Q: The target is an I42 family protease inhibitor from Oceanirhabdus seepicola: MCEKYLKEKKGTISILPFIPYYLKVGEDFVIELKENHFSSFRWHLSNYDRDLISLISKKSFDLAPIHILGRKHIVIWKFRSFYYGKITLQFNLYRSWEGINSSVEKLIYYITII

The starting binder is an antibody Fv: VH: QVQLQESGPGLVKPSETLSLTCTVSGGSVSIRGAAWGWIRQPPGKGLEWIGSILSSKRTYYNPSLKSRVTISVDTSKNQFSLKMNSMTAADTAVYYCARTNPITPDGSPGDNGNAFAYWGQGTLVTVSS VL: QSALTQPPSVSGAPGQRVAISCTGSSANIGGVGYVHWYQQLPRTAPKLLIYGNSNRASGVPDRFSGSQSGTSASLVITGLQPEDEADYFCQSLDVNLLAPVFGTGTKVTVL

Modelled complex:
């Protein structure tokens, strides 16, 4: 397991799509998204209320063991909460030059900050 | 040092609309991470939060008042405002504007954005014919 | 009207210790875990005294302290002084309403 991957998640709450979560103001949370290293499909985050949360980092990690030929590419999107309220995050998977209308997958995250 | 000052009529007739303005000096109403609030206090009674507005113009309202309250911000005048429809005698109170401390990316442990650190001096609004 | 419960009044002689309770529920103090306190001197606006249970606001003497446990919170004033005679209000966020709620208020009298 990559040491940098575990360090990036330290002190955070990992959330899953479509499941409602409650977080306290000031807590950090992460969304982990898989991407194929060999394709041009990437996850894109739609506009969100930046008064409630802020994206603090977006980092990519290769978690495949050294001896495995395929590569799994995990992107950690880390956020910090600033103010109470309900917020929805939407991610779409598409090639950047083709735009959101070409999206092949959509994920929605439901968060209530208290 | 941020300062807040309420202004508006001291007397409102029943069924009419209250309109109050809070003028901000020593800081910007557009400051990120702060909430700009209205709180009222009937004479001899406790505090009631009316609503708040963020720099994004996201508004929060007391559910018991929500149907008749509008809070807005005017960045060009560095002000935020309260409108409250259908005033009654029960709405007679001192009205305060207030601001929370801005929440930073590093966080402030224990400050969840609801601690009003700055207050105007208050303005009495009497609802009477 | 949802409010946090406080005693209507407490009193003490100069130099003594007084404590003010603030009782809520799992929907507010017990849900959020943070309580703020305000001092209101006669005919003045409220002043933030304690935030986040126990953090003193700027310029607040260390004889004021706060704590929170379960669904309740407490403000303690040690070494009570004549200028501490005021109304004191607690505040929490109600997680169901997503709204700040204040306590009923406590008048502190210095004998």
């Amino acid at each position: 397991m990559c040491e940098k991957y575990l360090k990036e998640k330290k002190g955070t709450i990992s959330i899953l799509p479509f499941i409602p979560y409650y977080l306290k103001v000031g807590e950090d949370f992460v969304i982990e998204l898989k991407e194929n290293h060999f394709s041009s499909f990437r996850w894109h985050l739609s506009n969100y209320d930046r008064d409630l949360i802020s994206l603090i980092s977006k980092k990519s990690f290769d978690l495949a063991p050294i001896h495995i030929l395929g590569r799994k590419h995990i992107v950690i999107w880390k956020f910090r909460s600033f103010y109470y309220g309900k917020i929805t995050l939407q991610f779409n998977l598409y090639r950047s030059w083709e735009g959101i209308n070409s999206s092949v997958e959509k994920l929605i995250y439901y968060i209530t900050i208290i | 040092q941020v300062q807040l000052q309420e202004s508006g009529p001291g007397l409102v007739k029943p069924s009419e609309t209250l309109s109050l303005t809070c003028t901000v000096s020593g800081g910007s109403v557009s400051i990120r991470g702060a909430a700009w609030g209205w709180i009222r206090q009937p004479p001899g009674k406790g505090l009631e939060w009316i609503g708040s507005i963020l720099s994004s113009k996201r508004t929060y309202y007391n559910p018991s008042l929500k149907s008749r309250v509008t809070i807005s911000v005017d960045t060009s005048k560095n002000q935020f405002s309260l409108k409250m429809n259908s005033m009654t005698a029960a709405d007679t109170a001192v009205y305060y504007c207030a601001r929370t401390n801005p929440i930073t990316p590093d966080g402030s442990p224990g400050d969840n954005g609801n601690a009003f650190a700055y207050w105007g001096q208050g303005t009495l609004v009497t609802v009477s014919s | 009207q949802s409010a946090l419960t406080q005693p209507p009044s407490v009193s003490g002689a100069p130099g003594q210790r007084v404590a003010i309770s603030c009782t809520g529920s799992s929907a507010n103090i017990g849900g959020v875990g943070y309580v703020h306190w305000y001092q209101q001197l006669p005919r003045t606006a409220p002043k933030l005294l304690i935030y986040g249970n126990s953090n003193r606001a700027s310029g607040v003497p260390d004889r004021f302290s706060g704590s929170q446990s379960g669904t309740s919170a407490s403000l303690v004033i040690t070494g009570l002084q004549p200028e501490d005679e005021a109304d004191y209000f607690c505040q929490s966020l109600d997680v169901n309403l997503l709204a700040p709620v204040f306590g009923t208020g406590t008048k502190v009298t210095v004998l």

Where do they meet?

A: These structures and outcomes are computational estimates, and none has been measured. Numbering is sequential along each chain; H: and L: mark the binder's heavy and light chains, and unprefixed residues are the target's.

CDR-H2 meets the acidic D49–L52 loop. A second loop presents F82, Y83 and Y84 to the heavy CDRs and CDR-L3, while the light chain also reaches I114 on a strand. Each trial is compared with the parent, the best design so far.

Q: Give me a call on S to D at position H:56 with D to G at H:111: keep, cut, or indifferent?

A: Cut; predicted binding worsens sharply. H:S56 hydrogen-bonds to D51, so aspartate would plausibly bring repulsion. H:D111 has no steady contact, and the variant's placement is too uncertain to separate the swaps.

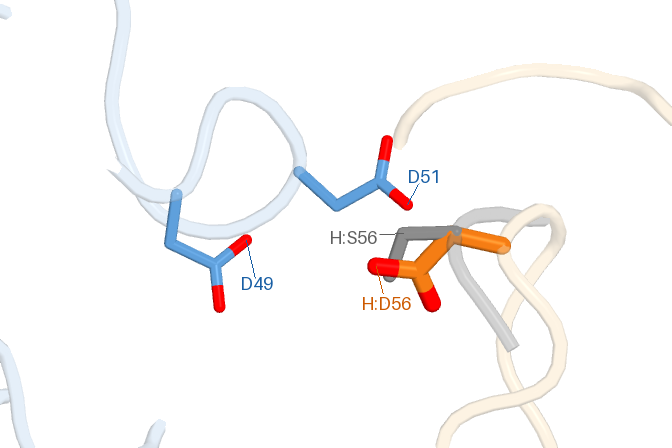
S to D at H:56 near D49 and D51, with the old side chain gray, the new orange and target residues blue. Dashes in these pictures mark polar contacts in a single prediction; only those that persist from model to model count as bonds in the text.

Q: Does R to W at H:58 with I to L at H:103 retain less affinity than the parent?

A: Yes, far less is predicted. H:R58 forms a salt bridge with D49, which tryptophan cannot do, and H:I103 rests against F82. Either change could matter, but no reliable arrangement emerges.

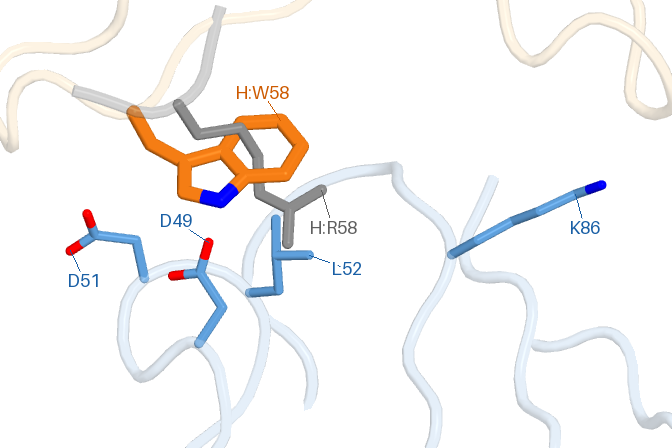
R to W at H:58, with D49, D51, L52 and K86.

Q: Tell me whether A to L at H:35 with D to K at H:106 affects binding.

A: It seems to: modelled binding weakens. In CDR-H1, leucine keeps alanine's contact with Y83 and adds Y84, while H:106 has no steady partner either way. Crowding is possible, but the contacts don't explain the loss.

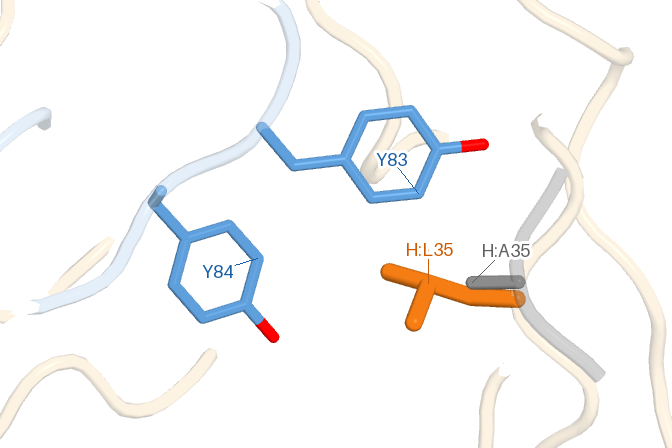
A to L at H:35, beside Y83 and Y84.

Q: How does P to E at H:105 with G to D at H:107 compare with the parent?

A: It outperforms the parent in predicted affinity, and both swaps carry forward. In CDR-H3, H:E105 keeps proline's F82 contact and backbone hydrogen bond to R80, adding a hydrogen bond to S54 and packing against I56. H:D107 gains a backbone bond to R80. Acids may suit that arginine's surroundings, though no salt bridge appears.

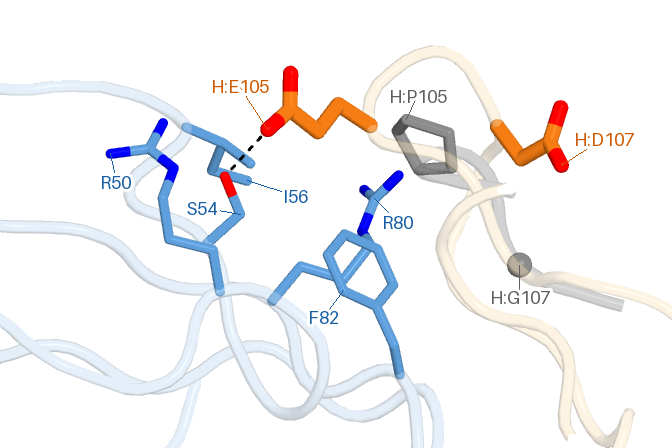
P to E at H:105 and G to D at H:107, with S54, I56, R80 and F82.

Q: Predict the effect of S to G at H:55 with V to Y at L:32 on complex formation.

A: It is predicted to be disfavoured. Tyrosine touches I114 as valine does, but glycine loses both of H:S55's hydrogen bonds to D51, and H:S56 loses its backbone bond there. The missing hydroxyl is a plausible cause.

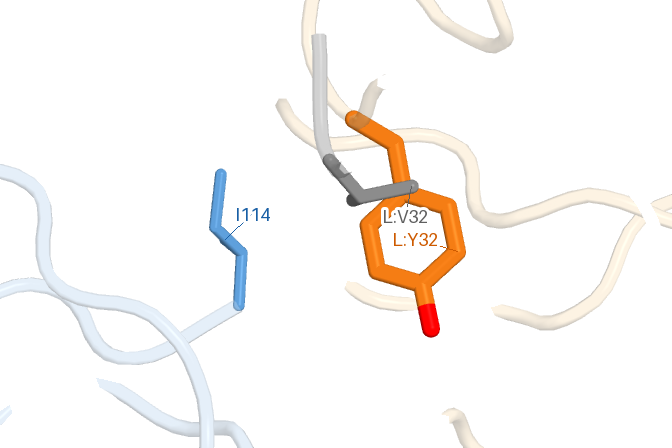
V to Y at L:32, beside I114.

Q: Help me understand how P to S at H:109 with L to F at L:93 affects recognition.

A: Predicted recognition suffers badly. Serine loses proline's packing against R80. Phenylalanine keeps leucine's partners, Y84 and I114, yet H:S55 and H:S56 lose hydrogen bonds to D51, suggesting a shift across the interface.

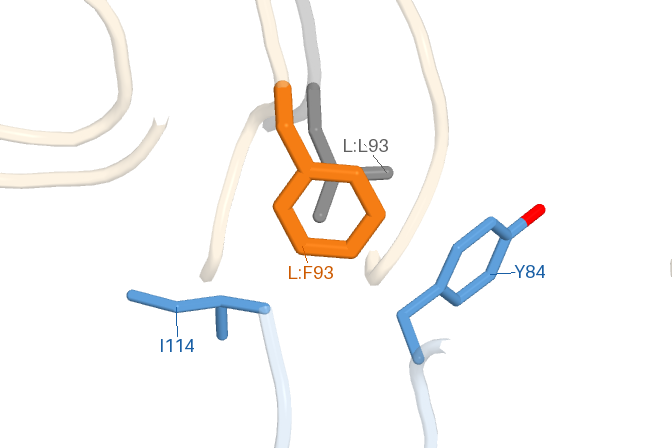
L to F at L:93, with Y84 and I114.

Q: Keep or cut G to I at H:33 with L to S at L:93?

A: Cut; computed binding worsens greatly. Isoleucine presses against F82, which glycine only grazes, and serine still meets Y84 and I114. H:R58 gains a salt bridge with D51, but H:S55 and H:S56 lose bonds to it, apparently a poor exchange.

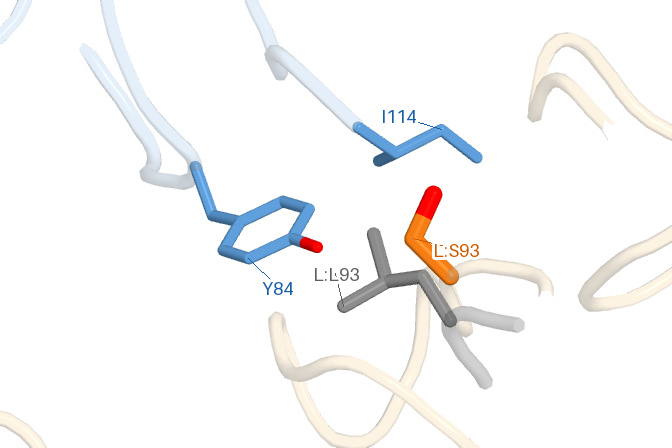
L to S at L:93, with Y84 and I114.

Q: Does S to N at H:56 with G to A at L:31 retain less affinity?

A: Yes, much less in the prediction, with no dependable placement. L:G31 merely brushes I114, whereas H:S56 bonds to D51 through side chain and backbone. Asparagine may lack the geometry to replace that hydroxyl, though its effect isn't isolated.

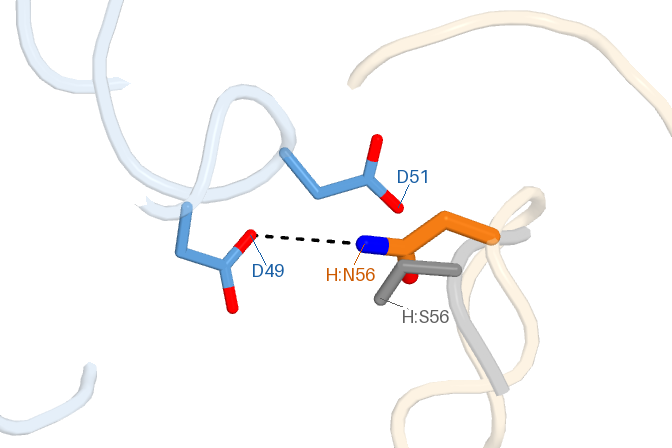
S to N at H:56, near D49 and D51.

Q: Does S to I at H:52 with L to S at L:93 affect binding?

A: It seems to: predicted binding weakens. Isoleucine turns a marginal Y83 contact into packing, but L:S93 loses I114, and H:S55 and H:S56 again lose bonds to D51. Leucine may best fill the space by Y84 and I114, although every L:93 swap has a companion.

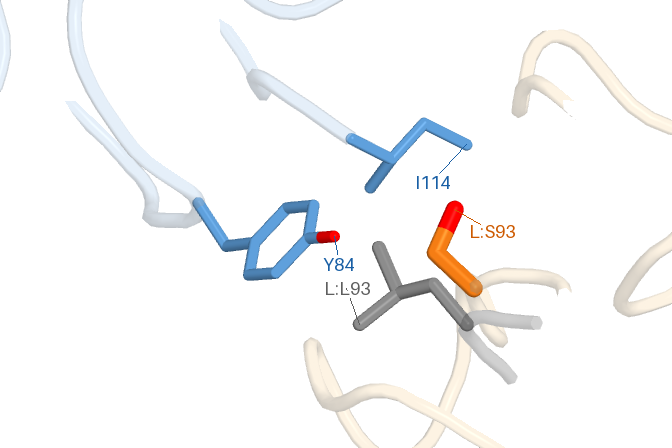
L to S at L:93, beside Y84 and I114.

Q: How does I to S at H:103 with N to D at H:114 compare?

A: It falls far short of the parent in predicted affinity, and its position is unresolved. Serine offers F82 less nonpolar surface. H:N114 hydrogen-bonds to the backbone of F82 and Y84; aspartate lacks its amide donor, which may matter there.

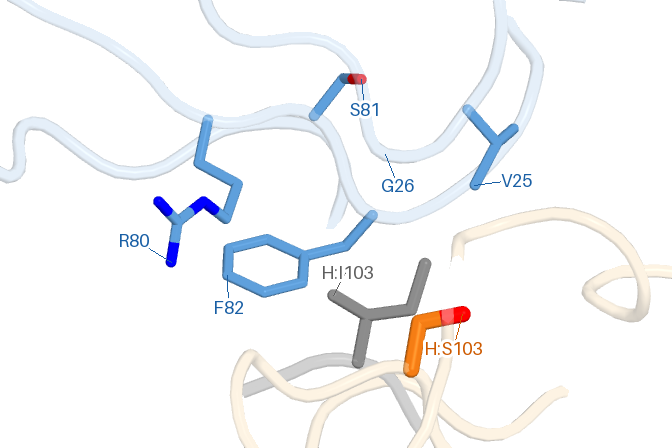
I to S at H:103, with V25, G26, R80 and F82.

Q: Predict what A to N at H:35 with L to R at L:98 does to complex formation.

A: It is predicted to be strongly disfavoured, with no trustworthy arrangement. Asparagine brings polar bulk to alanine's place against Y83. Arginine adds charge near K86, where leucine lies against Y84, G85 and T112. Either could interfere.

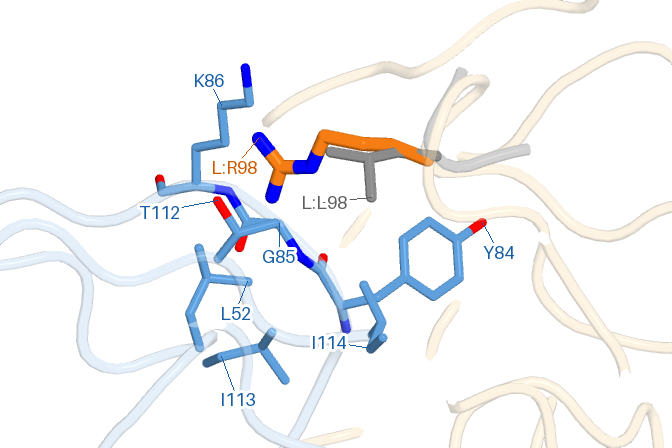
L to R at L:98, overlaid on the parent's pose, with Y84, G85, K86 and T112.

Q: What does A to G at H:35 with V to S at L:32 do to recognition?

A: Predicted recognition improves greatly, and this becomes the parent. Both smaller residues ease away from their partners, H:35 from Y83 and L:32 from I114. Meanwhile H:G33 gains a backbone hydrogen bond to D51, H:R32 packs against R50, and L:L98 trades Y84 for K86. Less bulk may let the loops settle, consistent with the larger residues tried at both positions, but neither swap earns sole credit.

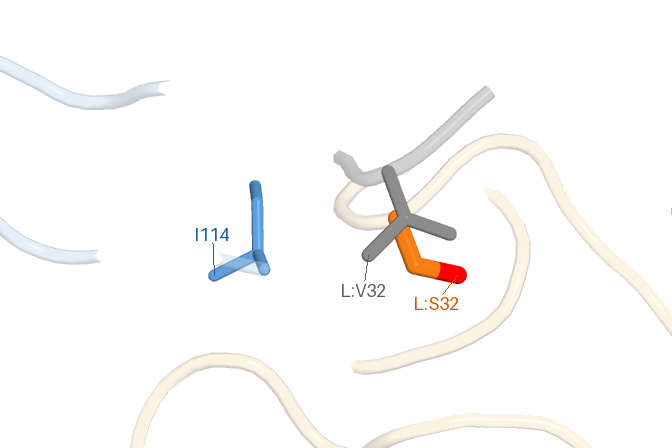
V to S at L:32, beside I114.

Q: Your call on S to Y at H:56 with R to S at H:58?

A: Cut; modelled binding worsens. Tyrosine packs against R50 and D51 but loses serine's side-chain bonds to D49 and D51. H:S58 hydrogen-bonds to both acids, yet gives up the D49 salt bridge and the bond to K86's backbone. Neutral bonds may not replace the charge pairing.

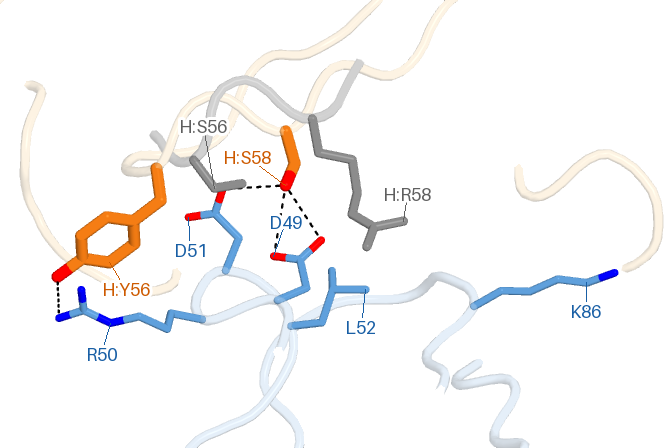
S to Y at H:56 and R to S at H:58, with D49, R50, D51 and K86.

Q: Does S to M at H:55 with S to G at H:56 retain less affinity?

A: Yes, it is expected to retain less. Methionine scarcely reaches D51, and glycine keeps only a backbone bond to it. H:E105 gains a salt bridge with R80, which apparently cannot offset losing both hydroxyls and H:G33's bond to D51.

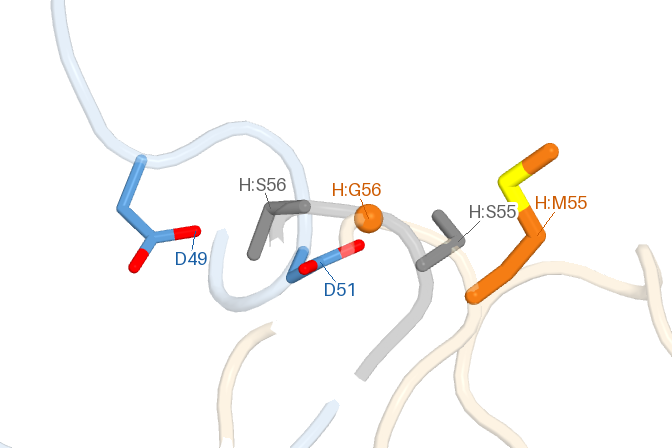
S to M at H:55 and S to G at H:56, with D49 and D51.

Q: Does L to A at H:54 with P to Y at H:109 affect binding?

A: It seems to: predicted binding weakens severely. Leucine spans D51 and Y83, while alanine only skims D51. Tyrosine loses proline's packing, which in this parent is against G26 and E27. Both losses probably loosen the fit.

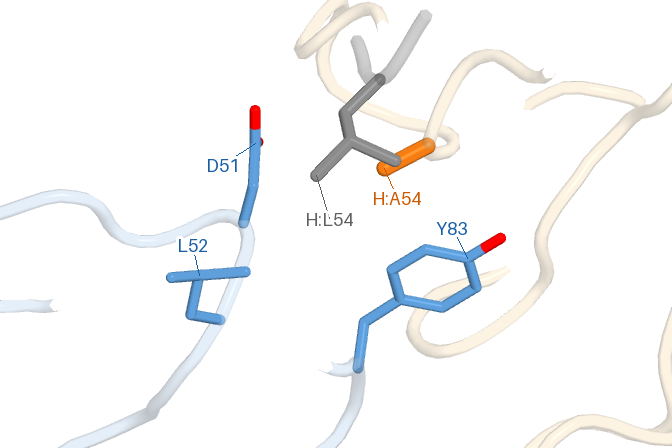
L to A at H:54, with D51, L52 and Y83.

Q: Which design comes out best?

A: The one with P to E at H:105, G to D at H:107, A to G at H:35 and V to S at L:32: VH: QVQLQESGPGLVKPSETLSLTCTVSGGSVSIRGAGWGWIRQPPGKGLEWIGSILSSKRTYYNPSLKSRVTISVDTSKNQFSLKMNSMTAADTAVYYCARTNPITEDDSPGDNGNAFAYWGQGTLVTVSS VL: QSALTQPPSVSGAPGQRVAISCTGSSANIGGSGYVHWYQQLPRTAPKLLIYGNSNRASGVPDRFSGSQSGTSASLVITGLQPEDEADYFCQSLDVNLLAPVFGTGTKVTVL

Its predicted binding is far better than the start's, with moderate confidence in the interface. H:E105 and H:D107 show no steady contacts here, so their role remains uncertain.

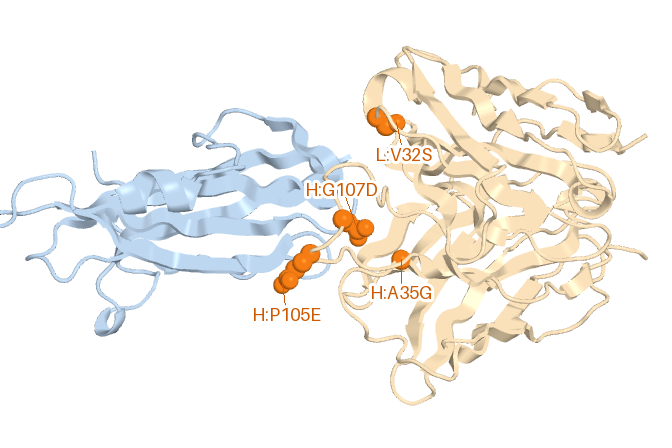
The final complex, target pale blue and binder pale orange, with side chains differing from the start as orange spheres.

Q: What does this target want from a binder?

A: The predictions favour small hydroxyls at H:55 and H:56 around D51, with arginine at H:58 for D49. They favour keeping nonpolar packing from H:L54, H:Y60, H:I103 and L:L93 around F82, Y83 and Y84, the amide of H:N114 against that loop's backbone, H:P109 beside G26 and E27, and L:L98 by T112. Small residues appear to suit H:35 and L:32.

Avoid bulk at those two positions, an acid facing D51, and extra packing that comes at the cost of D51's hydrogen bonds. Because all swaps come in pairs, each single-position preference remains an inference.